# A nanobody against an AMP-binding enzyme C-terminal domain

The nanobody covered a helix and a neighboring strand on its target, an AMP-binding enzyme C-terminal domain-containing protein from Gammaproteobacteria. This surface mixed hydrophobic side chains with charged ones. All structures and binding changes described here were computed, not measured.

Target sequence: MQEHPAVLESGVVGLTDEHNLIKPVAYIVLKDGFTPSPELVLELQTFVRENTAPYKYPRRIEFVDALPKTATGKIQRFKLREM

Starting nanobody sequence: QVQLQESGGGLVQPGGSLRLSCAASGDTSHISLMGWYRQAPGHQRELVAVKSNDDFTRYTESVKGRFTISRDNARKMVYLQMNSLKPEDTAVYYCNALNMTRYPGYYDLYEYWGQGTQVTVSS

Predicted starting complex, target first:
Amino acid sequence: MQEHPAVLESGVVGLTDEHNLIKPVAYIVLKDGFTPSPELVLELQTFVRENTAPYKYPRRIEFVDALPKTATGKIQRFKLREM
Amino acid sequence: QVQLQESGGGLVQPGGSLRLSCAASGDTSHISLMGWYRQAPGHQRELVAVKSNDDFTRYTESVKGRFTISRDNARKMVYLQMNSLKPEDTAVYYCNALNMTRYPGYYDLYEYWGQGTQVTVSS
């Protein structure tokens, strides 16, 4: 996901769905000049499908303004799980 | 809740043609993307072609100019016309459907797969 031209940064975490199954959720911060759209979501999902195994395909793509980070800039995945 | 049924595979000589068909049934109202993937022995499953309800279409490079994907959105069908077939096209071809539901701020995605149809290209 991070290698896509429209993506500034991304984080993927496992979240429990309504059936108690853990599913991948991708949180995406877009670069300037890009906005969320159904076409962009299809492009991002197709990009992931070309570059990863099926079990890693996101079940949700969520667009956020920023990812939670430590003081040193490391993504805090536990905070993504609470979002 | 979506079932996919492939047909049209078989044995063909190099340079020949096949047409694959896939029908979606069940809760098909949110299918946004349909397409074809393939898996040859000893290889990972790879994208062949995908097409949205709209004008979004993508092919893997090795099939451009030879394969054509089309859809019948009313019947929830997707087709793959495979021309100028080569031995390296030999694989199990899987139909795929992607459901997409839009919510404020995010999109839920669910993928469905068929059981596959064998395509064999050999002399």
């Amino acid at each position: 996901m991070q290698e896509h031209p429209a993506v500034l940064e991304s984080g993927v975490v496992g979240l429990t769905d309504e059936h108690n199954l853990i599913k991948p959720v991708a949180y995406i911060v877009l670069k300037d000049g890009f906005t969320p759209s159904p076409e962009l979501v299809l492009e991002l999902q197709t990009f992931v499908r070309e570059n990863t195994a099926p079990y890693k395909y996101p079940r949700r793509i969520e667009f956020v303004d920023a990812l939670p980070k430590t003081a040193t800039g490391k993504i805090q995945r536990f905070k993504l799980r609470e979002m | 809740q979506v079932q996919l049924q492939e047909s049209g595979g078989g044995l063909v000589q190099p340079g020949g043609s096949l047409r694959l068909s896939c029908a979606a049934s069940g809760d098909t109202s949110h299918i946004s993307l349909m397409g074809w993937y393939r898996q040859a022995p000893g290889h990972q499953r790879e994208l062949v072609a995908v097409k949205s309800n709209d004008d979004f279409t993508r092919y893997t490079e090795s099939v451009k100019g030879r394969f054509t994907i089309s859809r019948d959105n009313a019947r929830k069908m997707v087709y793959l016309q495979m021309n100028s077939l080569k031995p390296e096209d030999t694989a199990v071809y899987y139909c795929n459907a992607l459901n997409m539901t839009r919510y404020p701020g995010y999109y839920d995605l669910y993928e469905y797969w068929g059981q596959g149809t064998q395509v064999t290209v050999s002399s």

Residues were numbered sequentially along each chain, without an antibody numbering scheme. The binder's CDR3 loop ran along target Arg59 to Phe63, while CDR2 rested on the helix around target Thr46. Every variant was made from, and compared with, the best binder so far, called the working design.

## Variant 1

The model suggested that p.Asp108Gln hindered recognition of the target. In CDR3, Asp108 had formed a salt bridge with target Arg60. The neutral glutamine instead hydrogen-bonded to target Glu62, and the pose shifted. Losing the charge pair probably cost more than the new bond returned, and Asp108 was retained.

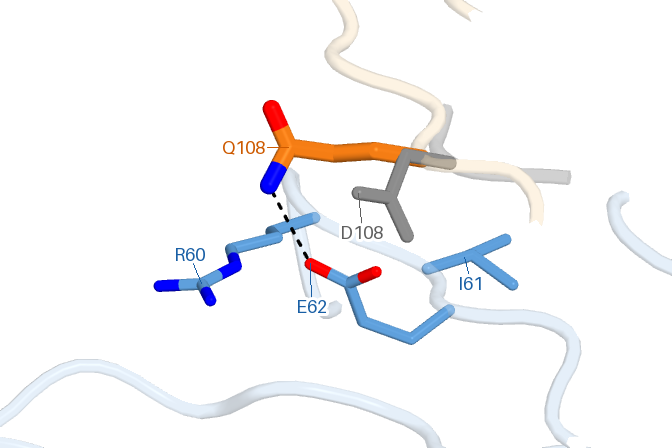
The p.Asp108Gln site near target Arg60 and Glu62, with the old binder laid onto the new pose (old side chain gray, new orange, target residues blue). The close-ups each come from a single predicted structure, whose polar contacts are dashed; only those that persist from model to model count as bonds in the text.

## Variant 2

The combination of p.Val50Leu, p.Gly105Ser, p.Tyr106His and p.Tyr107Leu was predicted to be highly unfavorable. Binder Tyr106 had lain against target Arg60 and Glu62, and binder Tyr107 against target Pro38, Val41 and Phe63. Removing both broad rings may have weakened this packing, but no reliable pose emerged to show it. The variant was discarded.

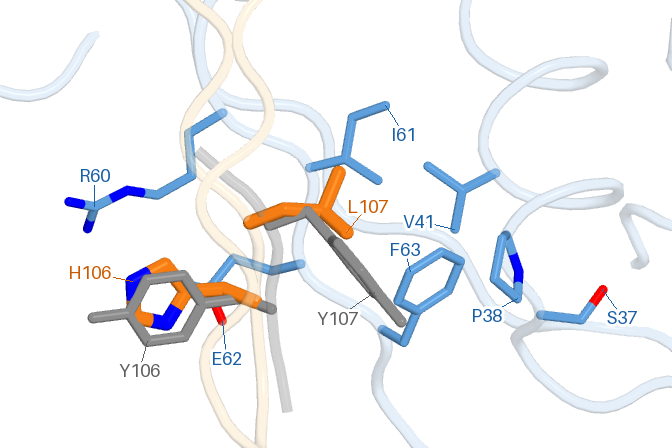
Mutations p.Tyr107Leu and p.Tyr106His beside target Val41, Arg60, Glu62 and Phe63.

## Variant 3

Once p.Leu109Phe was made, the predicted interaction was strengthened. Like leucine, this CDR3 phenylalanine touched target Val41, Gln45, Arg59 and Ile61, but it also reached target Arg60. The main-chain pairing with target Arg59 survived, although another hydrogen bond to that residue was lost. The larger ring probably filled this partly hydrophobic site better, and the variant became the working design.

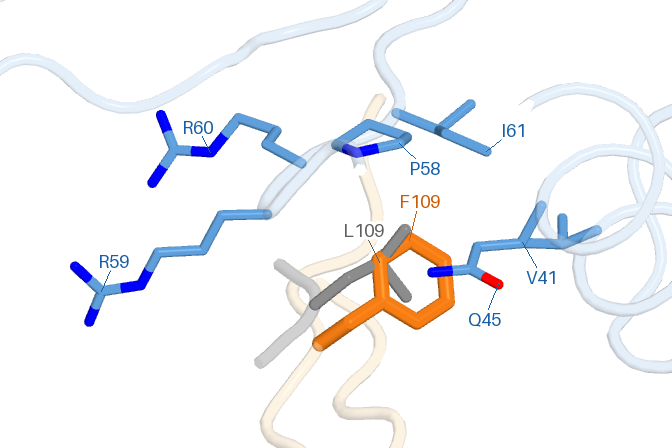
Mutation p.Leu109Phe among target Val41, Gln45, Arg59, Arg60 and Ile61.

## Variant 4

With p.Tyr106Ile and p.Glu111Asp in CDR3, the complex was expected to be more stable. Isoleucine kept the tyrosine's contacts with target Arg60 and Glu62, and aspartate kept the salt bridge to target Arg49. Branched isoleucine generally suits an extended backbone, but the contacts did not explain the gain or assign it to either mutation. Both were carried forward.

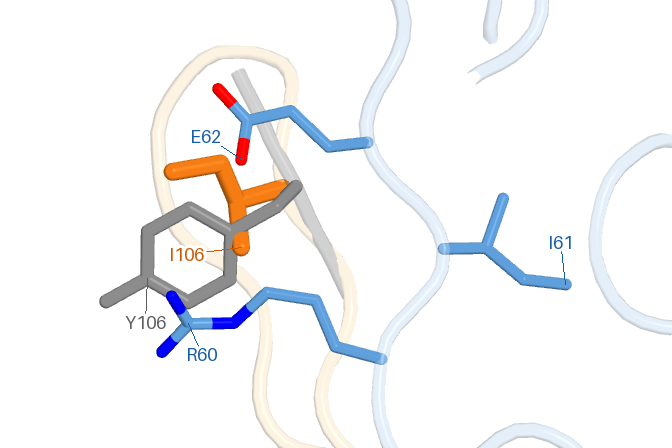
Mutation p.Tyr106Ile beside target Arg60, Ile61 and Glu62.

## Variant 5

The binder with p.Val50Met, p.Phe56Lys, p.Ile106Pro and p.Tyr110Gln was predicted to bind far less avidly than the working design. In CDR2, Met50 reached target Arg49, but Lys56 lost the phenylalanine's packing against target Glu43 and Thr46. Binder Pro106 kept its neighbors, though proline can distort a strand, and binder Gln110 made no lasting contact. None of the four was kept.

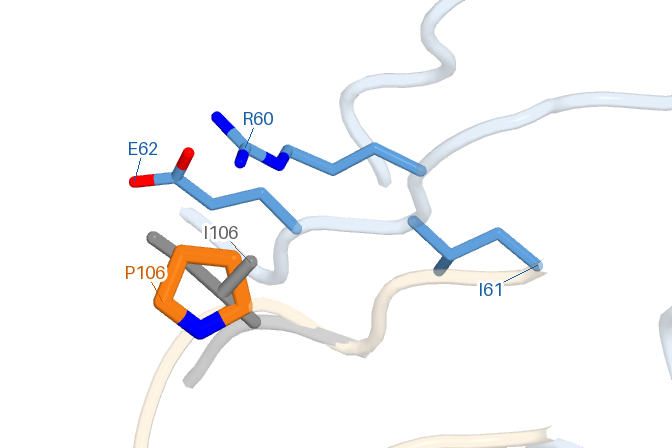
Mutation p.Ile106Pro beside target Arg60, Ile61 and Glu62.

## Variant 6

Carrying p.Asn53Ser and p.Arg58His in CDR2, the binder was essentially unchanged in predicted binding. Neither residue at 53 held the target. Histidine, like arginine, lay against target Thr46 and Glu50, but replaced the salt bridge to Glu50 with a hydrogen bond. Binder Thr60 added another, perhaps compensating. The working design stayed as it was.

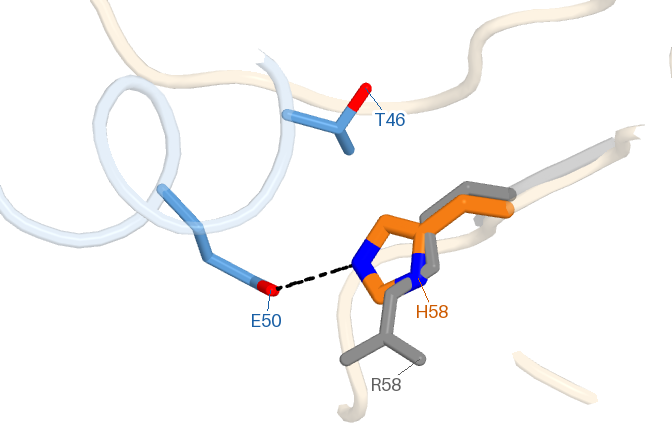
Mutation p.Arg58His beside target Thr46 and Glu50.

## Variant 7

The model suggested that p.Ser32Ala, p.Arg58His, p.Pro104Gly and p.Gly105Leu together enhanced recognition. In CDR3, Leu105 kept the glycine's main-chain bond to target Phe63 and added hydrophobic packing against that residue and target Pro36. Ala32 in CDR1 still touched target Leu42, binder His58 behaved as in variant 6, and binder position 104 remained free of steady contact. The leucine was a plausible, unproven source of the gain. All four entered the working design.

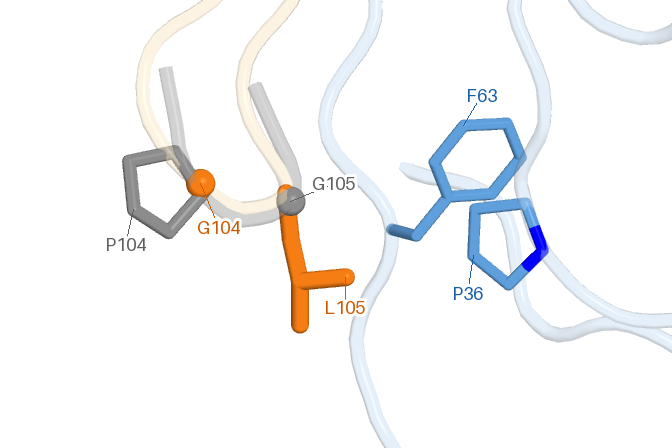
Mutations p.Gly105Leu and p.Pro104Gly near target Pro36 and Phe63.

## Variant 8

The pair p.Leu105Arg and p.Tyr107Phe had no appreciable predicted effect. Binder Arg105 gave up target Pro36 but formed a salt bridge with target Asp65. Binder Phe107 retained the tyrosine's contacts and added target Ser37 and Pro38, suggesting that the hydroxyl was dispensable. The extra contacts brought no net benefit, and the pair was not adopted.

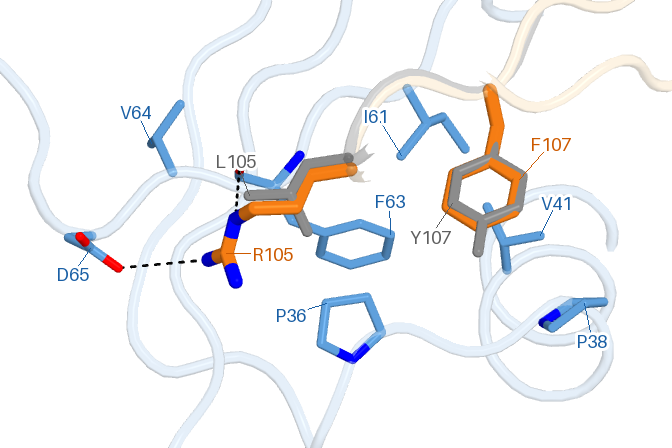
Mutations p.Tyr107Phe and p.Leu105Arg near target Pro36, Pro38, Val41, Phe63 and Asp65.

## Variant 9

Once p.Asn53Ser and p.Arg102Gln were made, the modelled interaction remained much as before. Neither original residue had engaged the target steadily, and Gln102 in CDR3 only grazed target Pro38. Both positions seemed peripheral, and the working design was left alone.

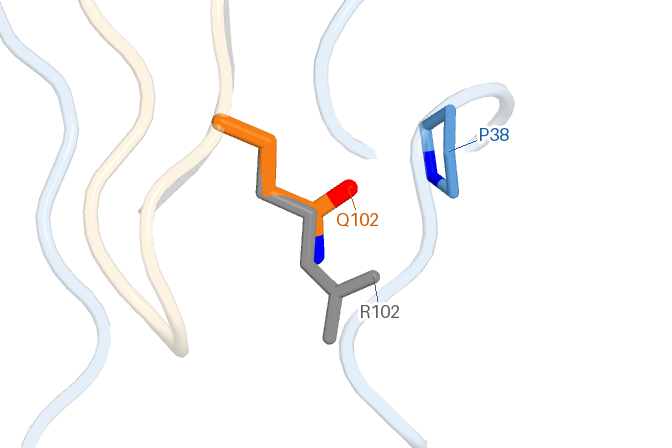
Mutation p.Arg102Gln near target Pro38.

## Variant 10

With p.Leu33Ala and p.Leu98Val, the complex was expected to be much less stable. Leu33 in CDR1 had brushed target Leu42 and Thr46, and Leu98 in CDR3 had rested on target Arg49. The binder now docked differently, placing Ala33 on target Pro54 and Val98 on target Tyr57. The leucines' bulk may have supported the original arrangement, and both were retained.

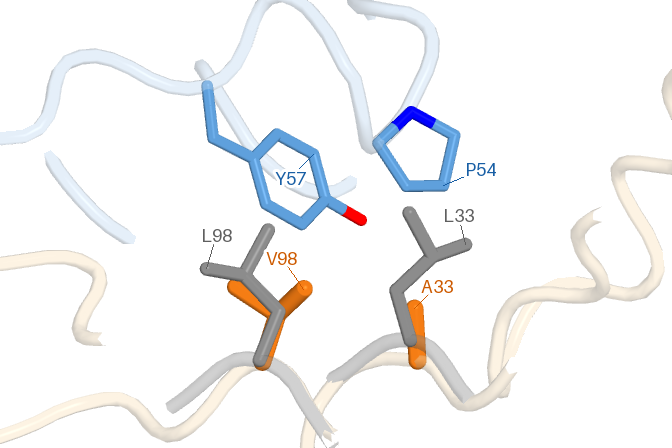
Mutations p.Leu98Val and p.Leu33Ala near target Pro54 and Tyr57, with the old binder laid onto the new pose.

## Variant 11

The binder with p.Leu105Ala and p.Asp111Tyr was predicted to bind far less avidly and was rejected. Its pose could not be established. Alanine shortened the side chain that had covered target Pro36 and Phe63, while tyrosine removed the charge paired with target Arg49. Because earlier designs had docked with glycine at binder position 105, the change at 111 was the likelier cause.

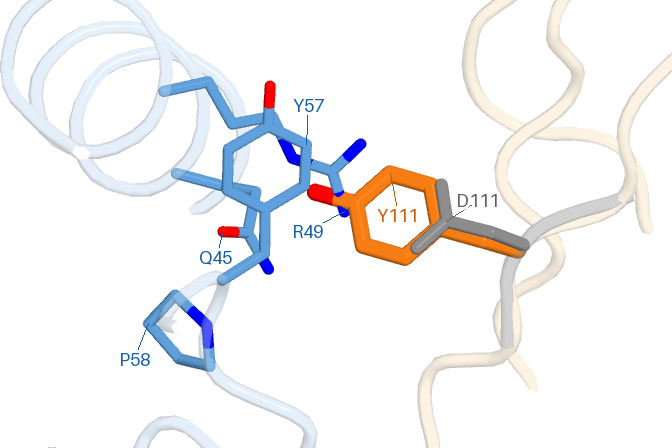
Mutation p.Asp111Tyr near target Gln45, Arg49 and Tyr57, with the variant laid onto the earlier design's pose.

## Variant 12

Carrying p.Leu98Val and p.Asp111Glu, the binder was impaired in predicted binding. Glutamate preserved the salt bridge to target Arg49, but the shorter valine scarcely reached that arginine. Lost packing could explain the decline, as could the longer acid, since the two were not tested separately. Neither was kept.

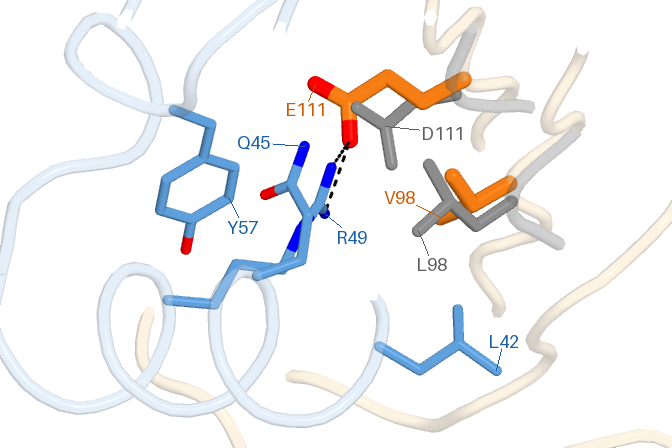
Mutations p.Asp111Glu and p.Leu98Val near target Gln45, Arg49 and Tyr57.

## Variant 13

The model suggested that p.Phe56Ile, p.Tyr107Met, p.Phe109Leu and p.Asp111Ser severely hindered recognition. They removed three aromatic rings from the interface, along with the acid facing target Arg49. With no dependable pose, the loss could not be divided among them, and the variant was dropped.

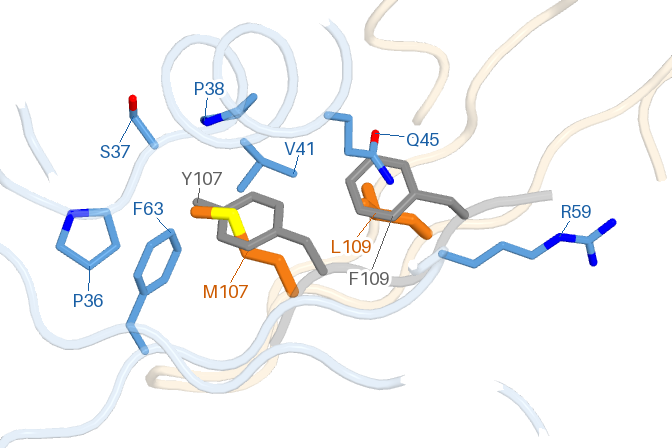
Mutations p.Tyr107Met and p.Phe109Leu near target Val41, Gln45, Arg59 and Phe63.

## Variant 14

The reversions p.Leu105Gly and p.Phe109Leu were predicted to be unfavorable. Both main-chain pairings survived, but glycine lost the packing against target Pro36 and Phe63, and leucine offered less bulk beside target Val41 and Ile61. The result agreed with variants 3 and 7, so the larger residues stayed.

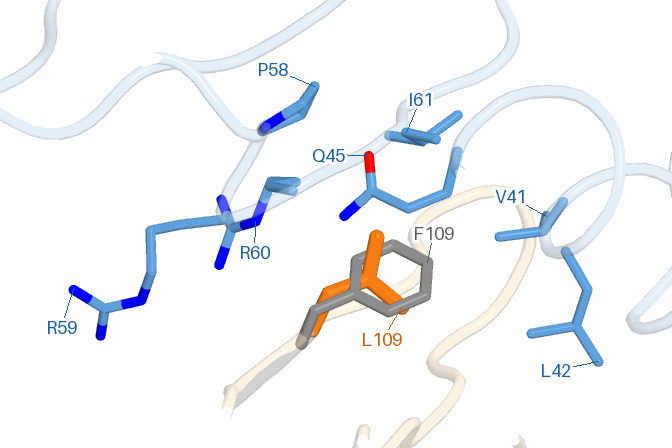
Mutation p.Phe109Leu among target Val41, Gln45, Arg59 and Ile61.

## Variant 15

Once p.Ser52Phe was made, the predicted interaction was undermined. This CDR2 serine had only skimmed target Leu42, whereas phenylalanine pressed against target Glu39 and Leu42. Meanwhile, binder Leu105 lost contact with target Pro36. The ring may have disturbed the wider fit, and serine was retained.

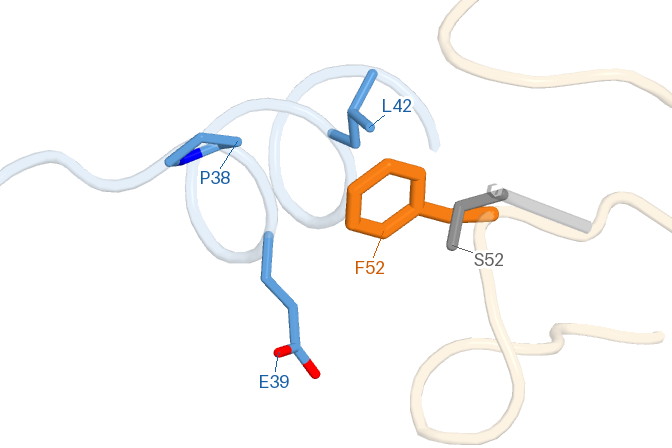
Mutation p.Ser52Phe beside target Pro38, Glu39 and Leu42.

## Variant 16

With p.Met100His and p.Phe109Tyr in CDR3, the complex was expected to be far less stable, and no convincing pose was found. Methionine had covered target Pro38 and Leu42, and phenylalanine had adjoined target Val41 and Ile61. Both mutations brought polar groups to hydrophobic contacts, a possible reason for the loss. Neither was adopted.

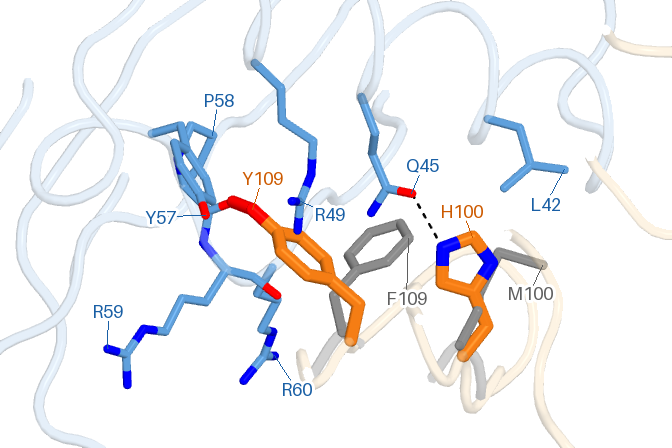
Mutations p.Phe109Tyr and p.Met100His near target Leu42, Gln45 and Arg59.

## Variant 17

The binder with p.Leu33Val, p.Ser52Met, p.Phe56Glu and p.Met100Tyr was predicted to bind much less avidly. Binder Val33, Met52 and Tyr100 all touched target Leu42, but Tyr100 lost the methionine's contact with target Pro38. Binder Glu56 no longer held target Glu43 or Thr46, possibly repelled by the former. Lysine had also lost these contacts, suggesting that the site preferred a ring to either charge. The variant was set aside.

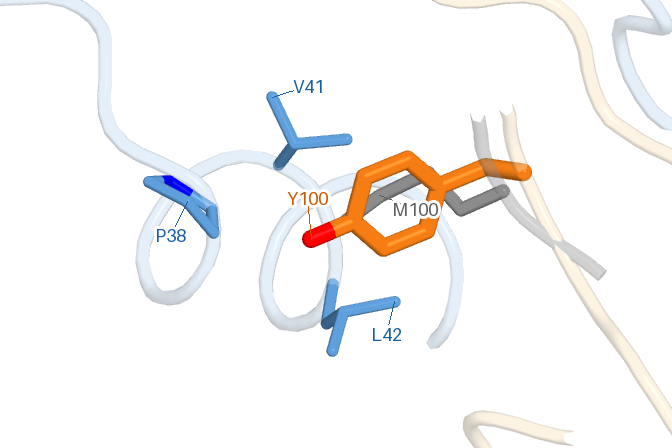
Mutation p.Met100Tyr beside target Pro38, Val41 and Leu42.

## Variant 18

Carrying p.Asn96Tyr and p.Tyr107Asn in CDR3, the binder was greatly impaired in predicted binding, and its placement was uncertain. Asn96 had lain at the edge of target Arg49, where tyrosine might crowd the interface. At 107, small, polar asparagine seemed a poor cover for target Val41 and Phe63. Both mutations were discarded.

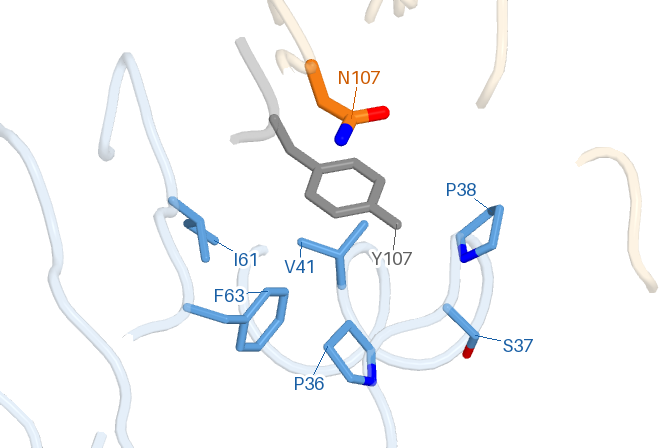
Mutation p.Tyr107Asn near target Val41, Ile61 and Phe63, with the variant laid onto the earlier design's pose.

## Variant 19

The model suggested that p.Phe56Tyr, p.His58Gly, p.Asn96Asp and p.Asp111Pro strongly hindered recognition. Binder Tyr56 kept the phenylalanine's contacts, but binder Gly58 lost the packing against target Thr46, and both hydrogen bonds to target Glu50 disappeared. Binder Pro111 touched target Arg59 and gave up the salt bridge to target Arg49. A replacement bridge from binder Asp96 apparently could not offset these losses, and the variant was rejected.

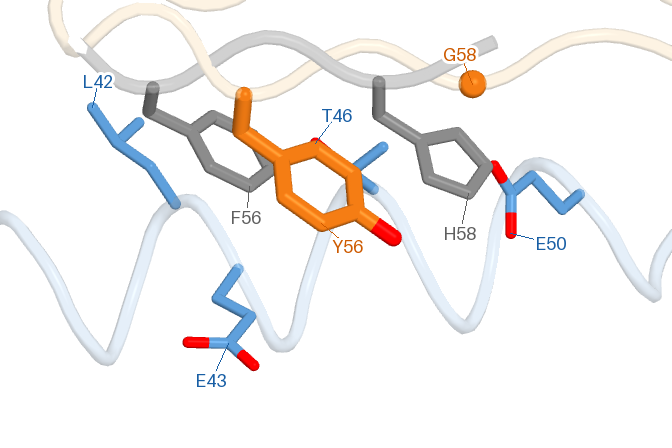
Mutations p.Phe56Tyr and p.His58Gly beside target Glu43, Thr46 and Glu50.

## The final design

Variant 7 was the best overall, with a confidently modelled interface and far better predicted binding than the starting nanobody. It carried p.Ser32Ala, p.Arg58His, p.Pro104Gly, p.Gly105Leu, p.Tyr106Ile, p.Leu109Phe and p.Glu111Asp.

Final sequence: QVQLQESGGGLVQPGGSLRLSCAASGDTSHIALMGWYRQAPGHQRELVAVKSNDDFTHYTESVKGRFTISRDNARKMVYLQMNSLKPEDTAVYYCNALNMTRYGLIYDFYDYWGQGTQVTVSS

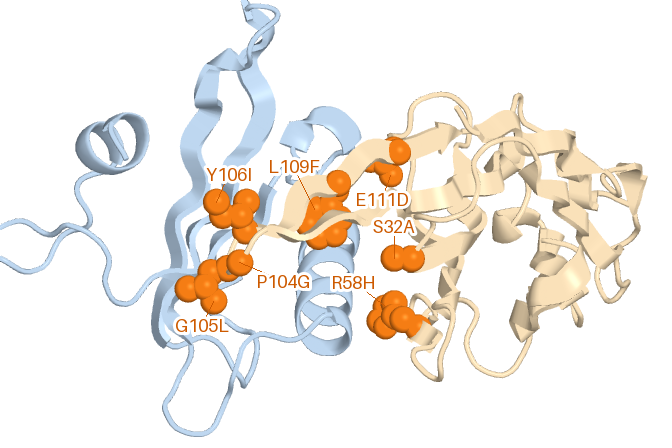
The final complex, with the target pale blue, the binder pale orange and side chains differing from the start shown as orange spheres.

## What the target asked of a binder

The predictions favored a CDR3 whose backbone paired, at positions 105, 107 and 109, with target Phe63, Ile61 and Arg59. Phenylalanine at 109 was the only improvement isolated by a single mutation. Position 107 accepted tyrosine or phenylalanine, 105 leucine or arginine, and 106 isoleucine. Acids at binder positions 108 and 111 complemented target Arg60 and Arg49.

Along the target helix, the predictions favored binder Met100 over Pro38 and Leu42, binder Phe56 over Glu43 and Thr46, and binder Leu98 against Arg49. Histidine or arginine at binder position 58 served target Glu50.

Changes to avoid were neutralizing binder Asp108 and putting a bulky ring at 52. Removing the acid at 111 or the ring at 107, shortening Leu98, charging position 56 and adding polarity at 100 or 109 also accompanied weaker predicted binding, though only in combination with other mutations.